Substitutions in a nanobody designed against an endonuclease

The target was an endonuclease from Alphaproteobacteria: MAEHSVAARYELQGCSLLESRWRGLAGEIDLIFRDGDEIVFVEVKKSTSHAQASYRLGRQQMDRICLAALEFADGIDGGRAVPMRFDAALVDGLGRVDIIHNAFGMN

The starting nanobody, numbered sequentially along its chain, was: EVQLLESGGGLVQPGGSLRLSCAASGFTPDSDWDSWVRQAPGKGPEWVSGISAEGDITYYARSVKGRFTISRDNSKNTLYLQMNSLRAEDTAVYYCARYEMTSYDSFRFEFKRYRGQGTLVTVSS

Co-folded model of the target and the binder:
């Protein structure tokens, strides 16, 4: 299962899994990790879409993911600024994982 | 200084309507997202609705979908919640919340949450 392979990769790097397939009002987030004080939101994608179309998604899809992430983070008892990052994990047909940091691509 | 101030609460009969407003100051508008959160007496907070920075994407809790409408007016830096067909279970203190995103390097962000003092909505016969 692609999500299992991705989770294993993040856990080897010292991240702790908080949720998988978490559903908020704005939608589902594939994987959520804690990396020290930071919360990491990960979308798992098949690598056959290596054209950056999914990472050049319009502002509407970015806003959906951000709203869902904010809903999740608000449920964690923090009250203060919450460091976050958004990654895409590309998985090919052989189960190899390639992580793209800052997957929104809004540069 | 960042400030959020809710208004428009009050006592209303079941089936009635109210419009809540949230005036915001001290924010950078291009990188914020807004929500309404309510807290009924003796209960935990509940996300009611959220809206994107440009106001074109909205989300609602199932309990309010079709009855409540979130909107924002960026020229006035104001968030609204139109509440129709109110029910007794909508009785709560309603808070606006704003999330400001700041980038502290190329790959990481920090979201700050701001919340107002709240406005009481009471739905009772």
């Amino acid at each position: 299962m692609a999500e299992h392979s991705v989770a294993a990769r993040y856990e080897l790097q010292g991240c702790s899994l908080l949720e998988s397939r978490w559903r908020g009002l704005a939608g589902e987030i594939d994987l959520i990790f804690r990396d020290g004080d930071e919360i990491v939101f990960v979308e798992v994608k098949k690598s056959t879409s290596h054209a950056q179309a999914s990472y050049r998604l319009g502002r509407q899809q970015m806003d959906r993911i951000c709203l869902a992430a904010l809903e999740f983070a608000d449920g964690i008892d923090g009250g203060r600024a919450v460091p976050m990052r958004f990654d895409a994990a590309l998985v090919d047909g052989l189960g190899r994982v390639d992580i793209i940091h800052n997957a929104f691509g809004m540069n | 200084e960042v400030q959020l101030l809710e208004s428009g609460g009050g006592l209303v009969q079941p089936g009635g309507s109210l419009r809540l407003s949230c005036a915001a100051s001290g924010f950078t508008p291009d990188s914020d997202w807004d929500s309404w959160v309510r807290q009924a007496p003796g209960k935990g907070p509940e996300w009611v609705s959220g809206i994107s920075a440009e106001g074109d994407i909205t989300y609602y809790a199932r309990s309010v979908k079709g009855r409540f409408t979130i909107s924002r007016d960026n020229s006035k830096n104001t968030l609204y919640l139109q509440m129709n067909s109110l029910r007794a279970e909508d009785t709560a203190v309603y808070y606006c919340a704003r999330y400001e995103m700041t980038s502290y390097d190329s790959f990481r962000f920090e979201f700050k949450r701001y919340r107002g003092q709240g406005t009481l909505v009471t739905v009772s016969s």

All the structures and outcomes that follow are computed predictions, and none was measured experimentally.

Mutant 1. Let us begin with W33F, in CDR1. The tryptophan hydrogen-bonded to target D63 and lay against C66, L67 and L70 on the same helix. In this mutant, predicted recognition of the target improved over the starting design. Phenylalanine lost the hydrogen bond but touched all four residues, so a smaller, nonpolar ring probably fitted this largely hydrophobic patch better. W33F was carried forward.

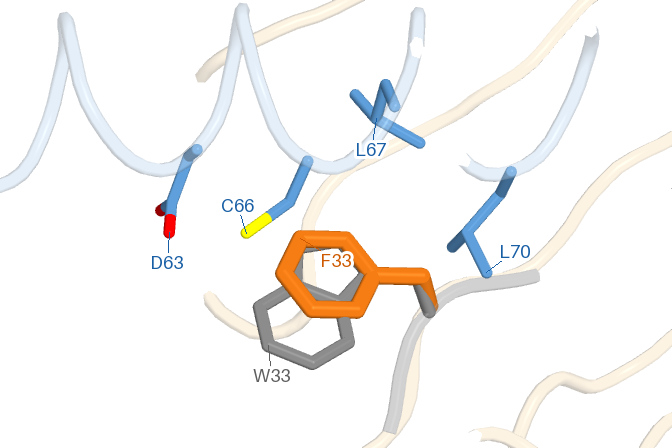
W33F, with the old side chain in gray, the new one in orange, and target D63, C66, L67 and L70 in blue. Each close-up shows one of several predicted models, with close polar atoms joined by dashes; a bond that most other predictions lack is treated as absent in the text.

Mutant 2. Next came F33L/F107S/K112R. Binder F33 covered that helical patch, while in CDR3, F107 touched target H101 and N102, and K112 touched target A81. The predicted interaction was greatly weakened. No reliable placement of the binder emerged, so contacts could not explain why. Losing two aromatic rings may have mattered, but no substitution could be singled out.

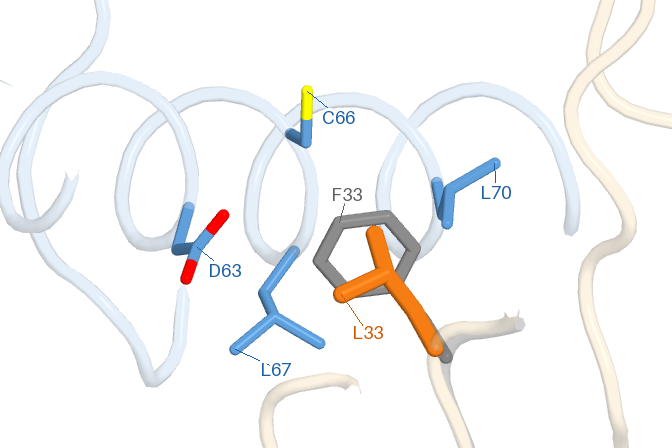
F33L, with target D63, C66, L67 and L70.

Mutant 3. Y99H replaced a CDR3 tyrosine that rested on target L70 and D74 and hydrogen-bonded to the latter. Predicted binding was essentially unchanged from the best design so far. Histidine kept both the L70 contact and the hydrogen bond, suggesting that another polar ring could do the same job. Y99 stayed.

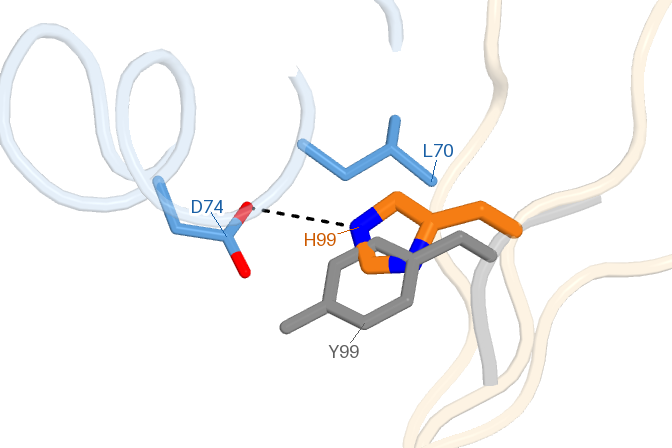
Y99H, with target L70 and D74.

Mutant 4. F111A removed a CDR3 ring that contacted target L70, M84 and F86, at a position whose backbone hydrogen-bonded to that of target V82. This binder was predicted to engage the target more tightly than the best design so far. Alanine kept the backbone bond and the M84 contact, while binder M101 now reached target L70 and F86. The smaller side chain may have let the loop settle more comfortably. F111A was kept.

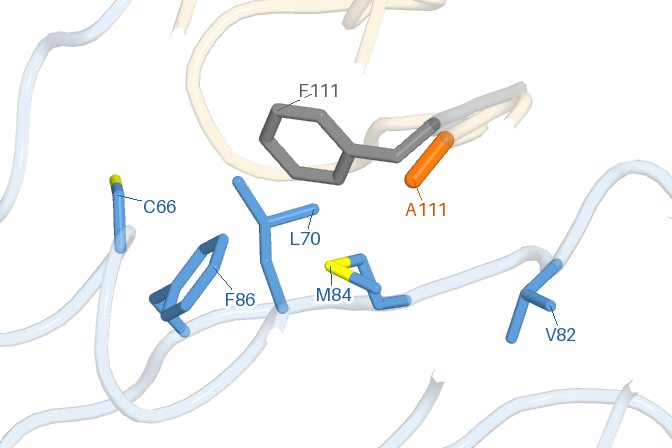
F111A, with target C66, L70, V82, M84 and F86.

Mutant 5. R108S changed a CDR3 arginine that formed a salt bridge with target E38 but also lay against the similarly charged target R85. Affinity was expected to decrease. Serine only grazed target R85, H101 and N102, the binder shifted, and its E54 lost a salt bridge to target R59. In this setting, apparently, nothing replaced the anchor to E38. The mutant was set aside.

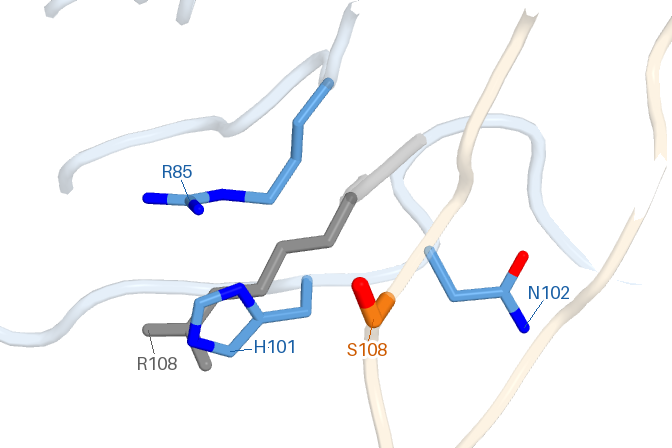
R108S, with the old binder laid onto the new pose, beside target R85, H101 and N102.

Mutant 6. Now consider A53P/R108S/E110I. Binder A53, in CDR2, had no steady target contact, R108 paired with target E38, and E110, in CDR3, touched target A81. The binder's predicted hold tightened. P53 made no steady contact and I110 still touched A81, but this time binder S108 and Y104 both hydrogen-bonded to E38. Proline may have stiffened CDR2, or isoleucine may have suited its nonpolar neighbor, though neither was tested alone. All three were carried forward, including a substitution that had hurt by itself.

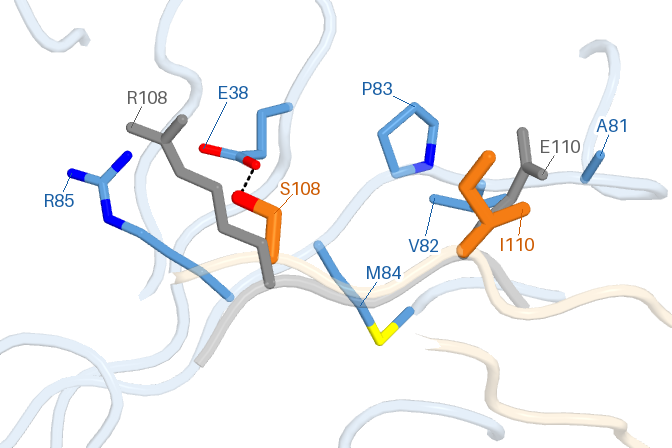
R108S and E110I, with target E38 and A81 through R85.

Mutant 7. M101L/S103R/F107G lay entirely in CDR3. The methionine contacted target M84 and F86, the serine grazed target M106, and the phenylalanine touched target H101. Predicted recognition about equaled that of the best design so far. Leucine met target L70 and M106 instead, while arginine and glycine made only glancing contacts. These positions seemed tolerant, although opposing effects could have canceled. None of the substitutions was kept.

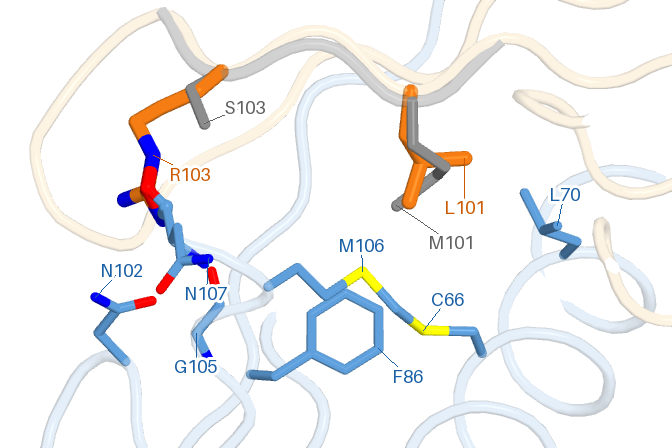
M101L and S103R, with target residues including L70, F86, N102 and M106.

Mutant 8. D32P altered a CDR1 residue with no lasting target contact. The modeled interaction was weakened. Proline made no lasting contact either, and small changes around binder I110 and R113 offered no clear explanation. Perhaps proline constrained the backbone unfavorably next to binder F33. D32 remained.

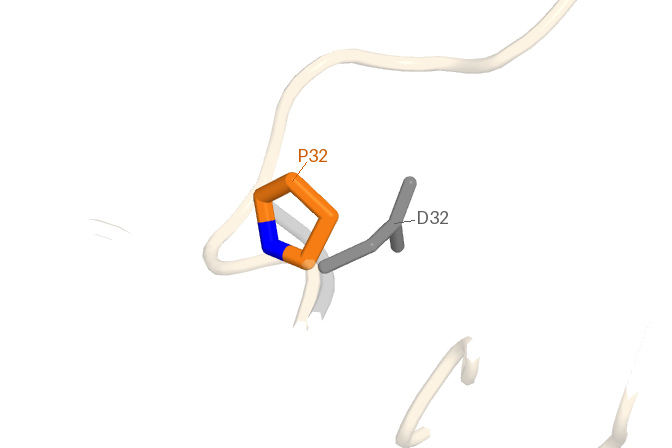
D32P, with no target residue close enough to be drawn.

Mutant 9. Then came Y99W/A111I/R113D. Binder Y99 contacted target L70 and D74, and A111 met target V82 and M84. R113, in CDR3, formed a salt bridge with D74 and a backbone hydrogen bond with target R80. Predicted binding fell far below the best design so far. Tryptophan kept L70 but lost the hydrogen bond to D74, isoleucine added bulk against L70, and aspartate put a negative charge beside D74. Trading attraction for repulsion there was a plausible cause, though the three effects could not be separated.

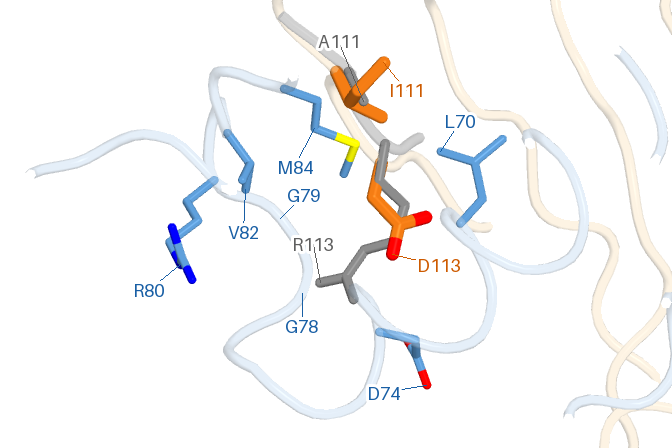
A111I and R113D, with target residues including L70, D74, R80, V82 and M84.

Mutant 10. Y104L replaced a CDR3 tyrosine that hydrogen-bonded to target E38 and leaned on target P83. This binder was predicted to engage the target about as tightly as the best design so far. Leucine merely brushed P83, so the tyrosine's contacts seemed dispensable, perhaps because binder S108 still reached E38. Y104 stayed.

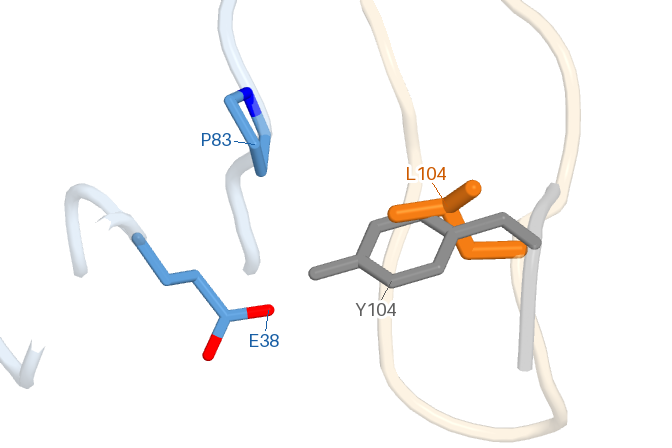
Y104L, with target E38 and P83.

Mutant 11. I57V shortened a CDR2 side chain lying against target Q60 and D63. Affinity was expected to stay about level. Valine kept both contacts, suggesting that isoleucine's extra carbon contributed little. The substitution was not adopted.

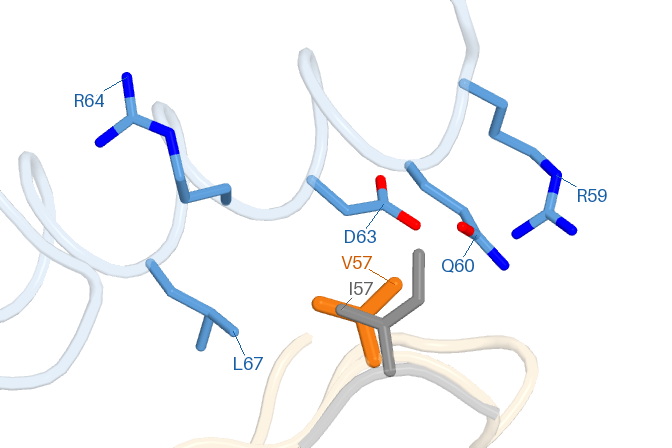
I57V, with target R59, Q60, D63, R64 and L67.

Mutant 12. S103L changed the CDR3 serine that skimmed target M106. The binder's predicted hold was essentially unchanged. Leucine also only skimmed M106, probably sitting too far out to bury its added hydrophobic surface. S103 remained.

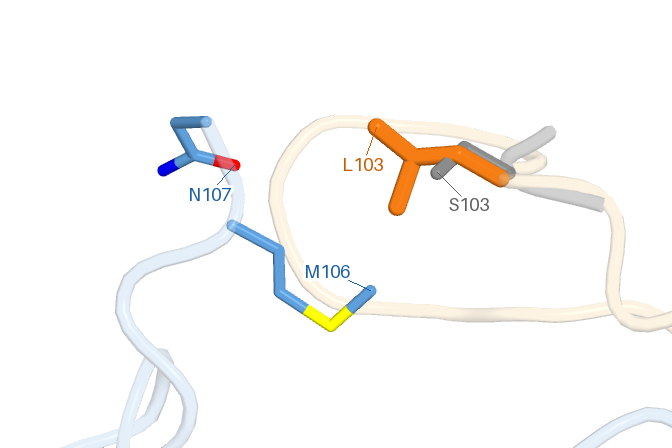
S103L, with target M106 and N107.

Mutant 13. A111L enlarged the alanine that touched target M84 and shared a backbone hydrogen bond with target V82. Predicted recognition was poorer than in the best design so far. Leucine kept both interactions and reached target L70, but contacts elsewhere rearranged: binder W47 no longer rested on target D74, and binder Y104 lost its bond to target E38. As with phenylalanine earlier, bulk here seemed to compromise the surrounding fit. Alanine stayed.

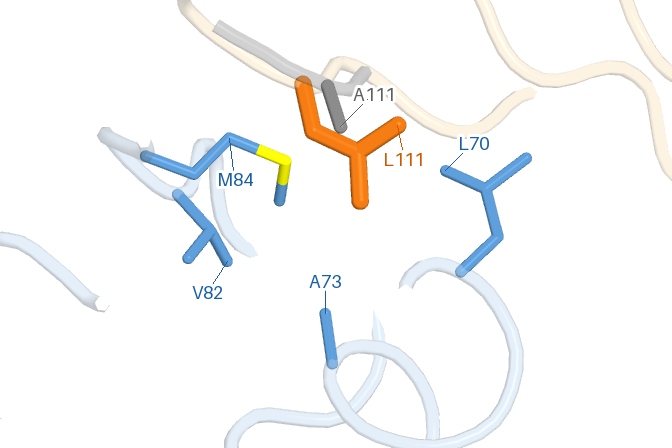
A111L, with target L70, A73, V82 and M84.

Mutant 14. Y99K replaced the tyrosine that touched target L70 and hydrogen-bonded to target D74. The computed interaction was weakened. Lysine kept L70 and even formed a salt bridge with D74, yet binder W47 lost contact with target L25 and L70. Since histidine had been tolerated, a ring may have supported this region better than a flexible chain. Y99 was retained.

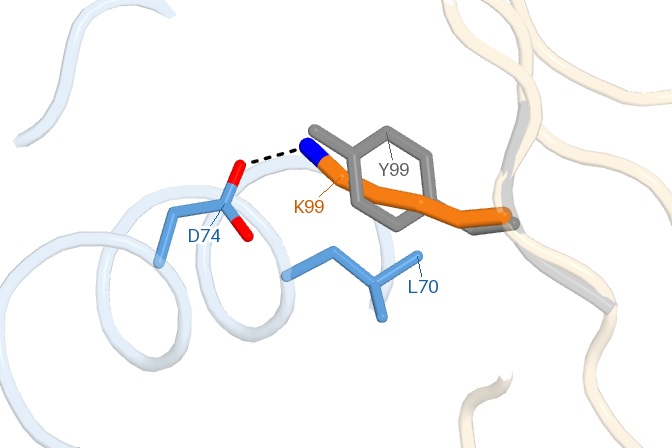
Y99K, with target L70 and D74.

Mutant 15. D34E lengthened an acidic CDR1 side chain that scarcely reached target L67. Predicted binding was about the same as for the best design so far. Glutamate scarcely reached it either, so preserving the charge at this marginal contact apparently changed little. D34 stayed.

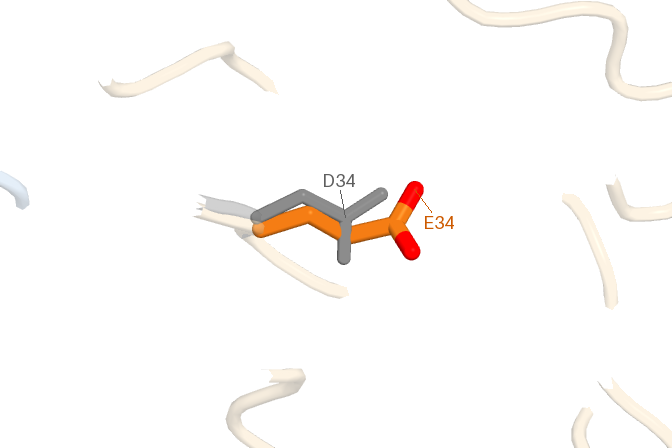
D34E, with no target residue near enough to be drawn.

Mutant 16. I57N put a polar side chain where isoleucine contacted target Q60 and D63. This binder was predicted to engage the target roughly as tightly as the best design so far. Asparagine kept Q60 and hydrogen-bonded to D63, a gain perhaps offset by the cost of shedding water. I57 was retained.

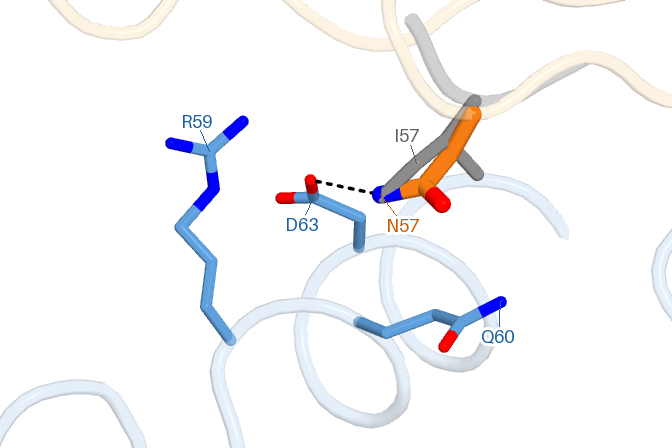
I57N, with target R59, Q60 and D63.

Mutant 17. F33L/Y99F/K112G changed the ring covering target D63, C66, L67 and L70, the tyrosine bonded to target D74, and a lysine that grazed target R80 and A81. Affinity was expected to drop sharply. No dependable pose emerged from which to read contacts. Both mutants containing F33L fared badly, but neither isolated it, and losing the tyrosine hydroxyl or loosening the backbone with glycine could also have contributed.

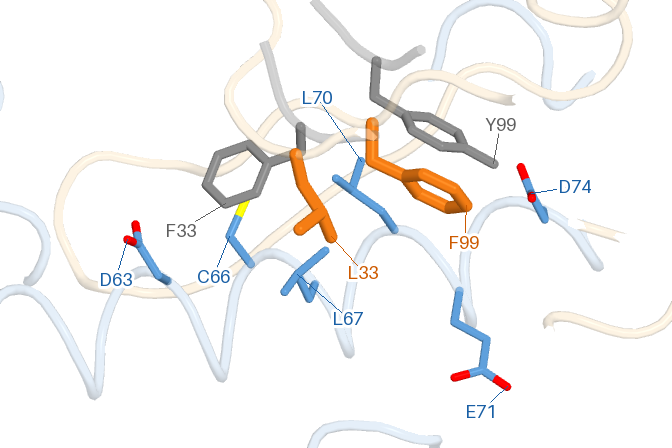
F33L and Y99F, laid onto the earlier design's pose, with target D63, C66, L67, L70, E71 and D74.

The best design overall was therefore mutant 6, carrying W33F/A53P/R108S/E110I/F111A. Its predicted binding was far better than that of the starting design, and its interface was modeled with moderate confidence.

Its sequence was: EVQLLESGGGLVQPGGSLRLSCAASGFTPDSDFDSWVRQAPGKGPEWVSGISPEGDITYYARSVKGRFTISRDNSKNTLYLQMNSLRAEDTAVYYCARYEMTSYDSFSFIAKRYRGQGTLVTVSS

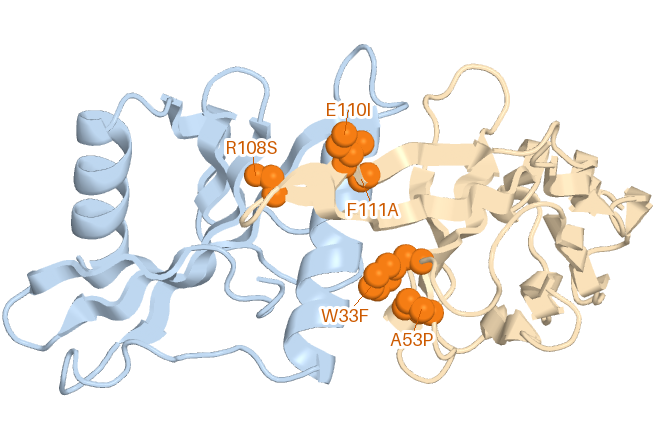
The whole final complex, with the target in pale blue, the binder in pale orange, and side chains that differ from the start as orange spheres.

So what did this target want from a binder? Along the target helix bearing L67 and L70, the predictions favored phenylalanine at binder position 33 and a polar ring, tyrosine or histidine, at 99 to reach target D74. Binder W47 and Y59 added aromatic contacts, and E54 paired with target R59, though none of these was varied. Binder R113 supplied a positive partner for D74.

Along the target strand, binder positions 109 and 111 made backbone hydrogen bonds to target M84 and V82. Here the predictions favored a small alanine at 111, and favored serine at 108 only in the company of P53 and I110. Binder positions 34, 57, 103 and 104 tolerated the substitutions tried without benefiting. The predictions argued against bulk at 111, lysine at 99 and proline at 32, and, less certainly because they came only in combinations, against leucine at 33 and a negative charge at 113.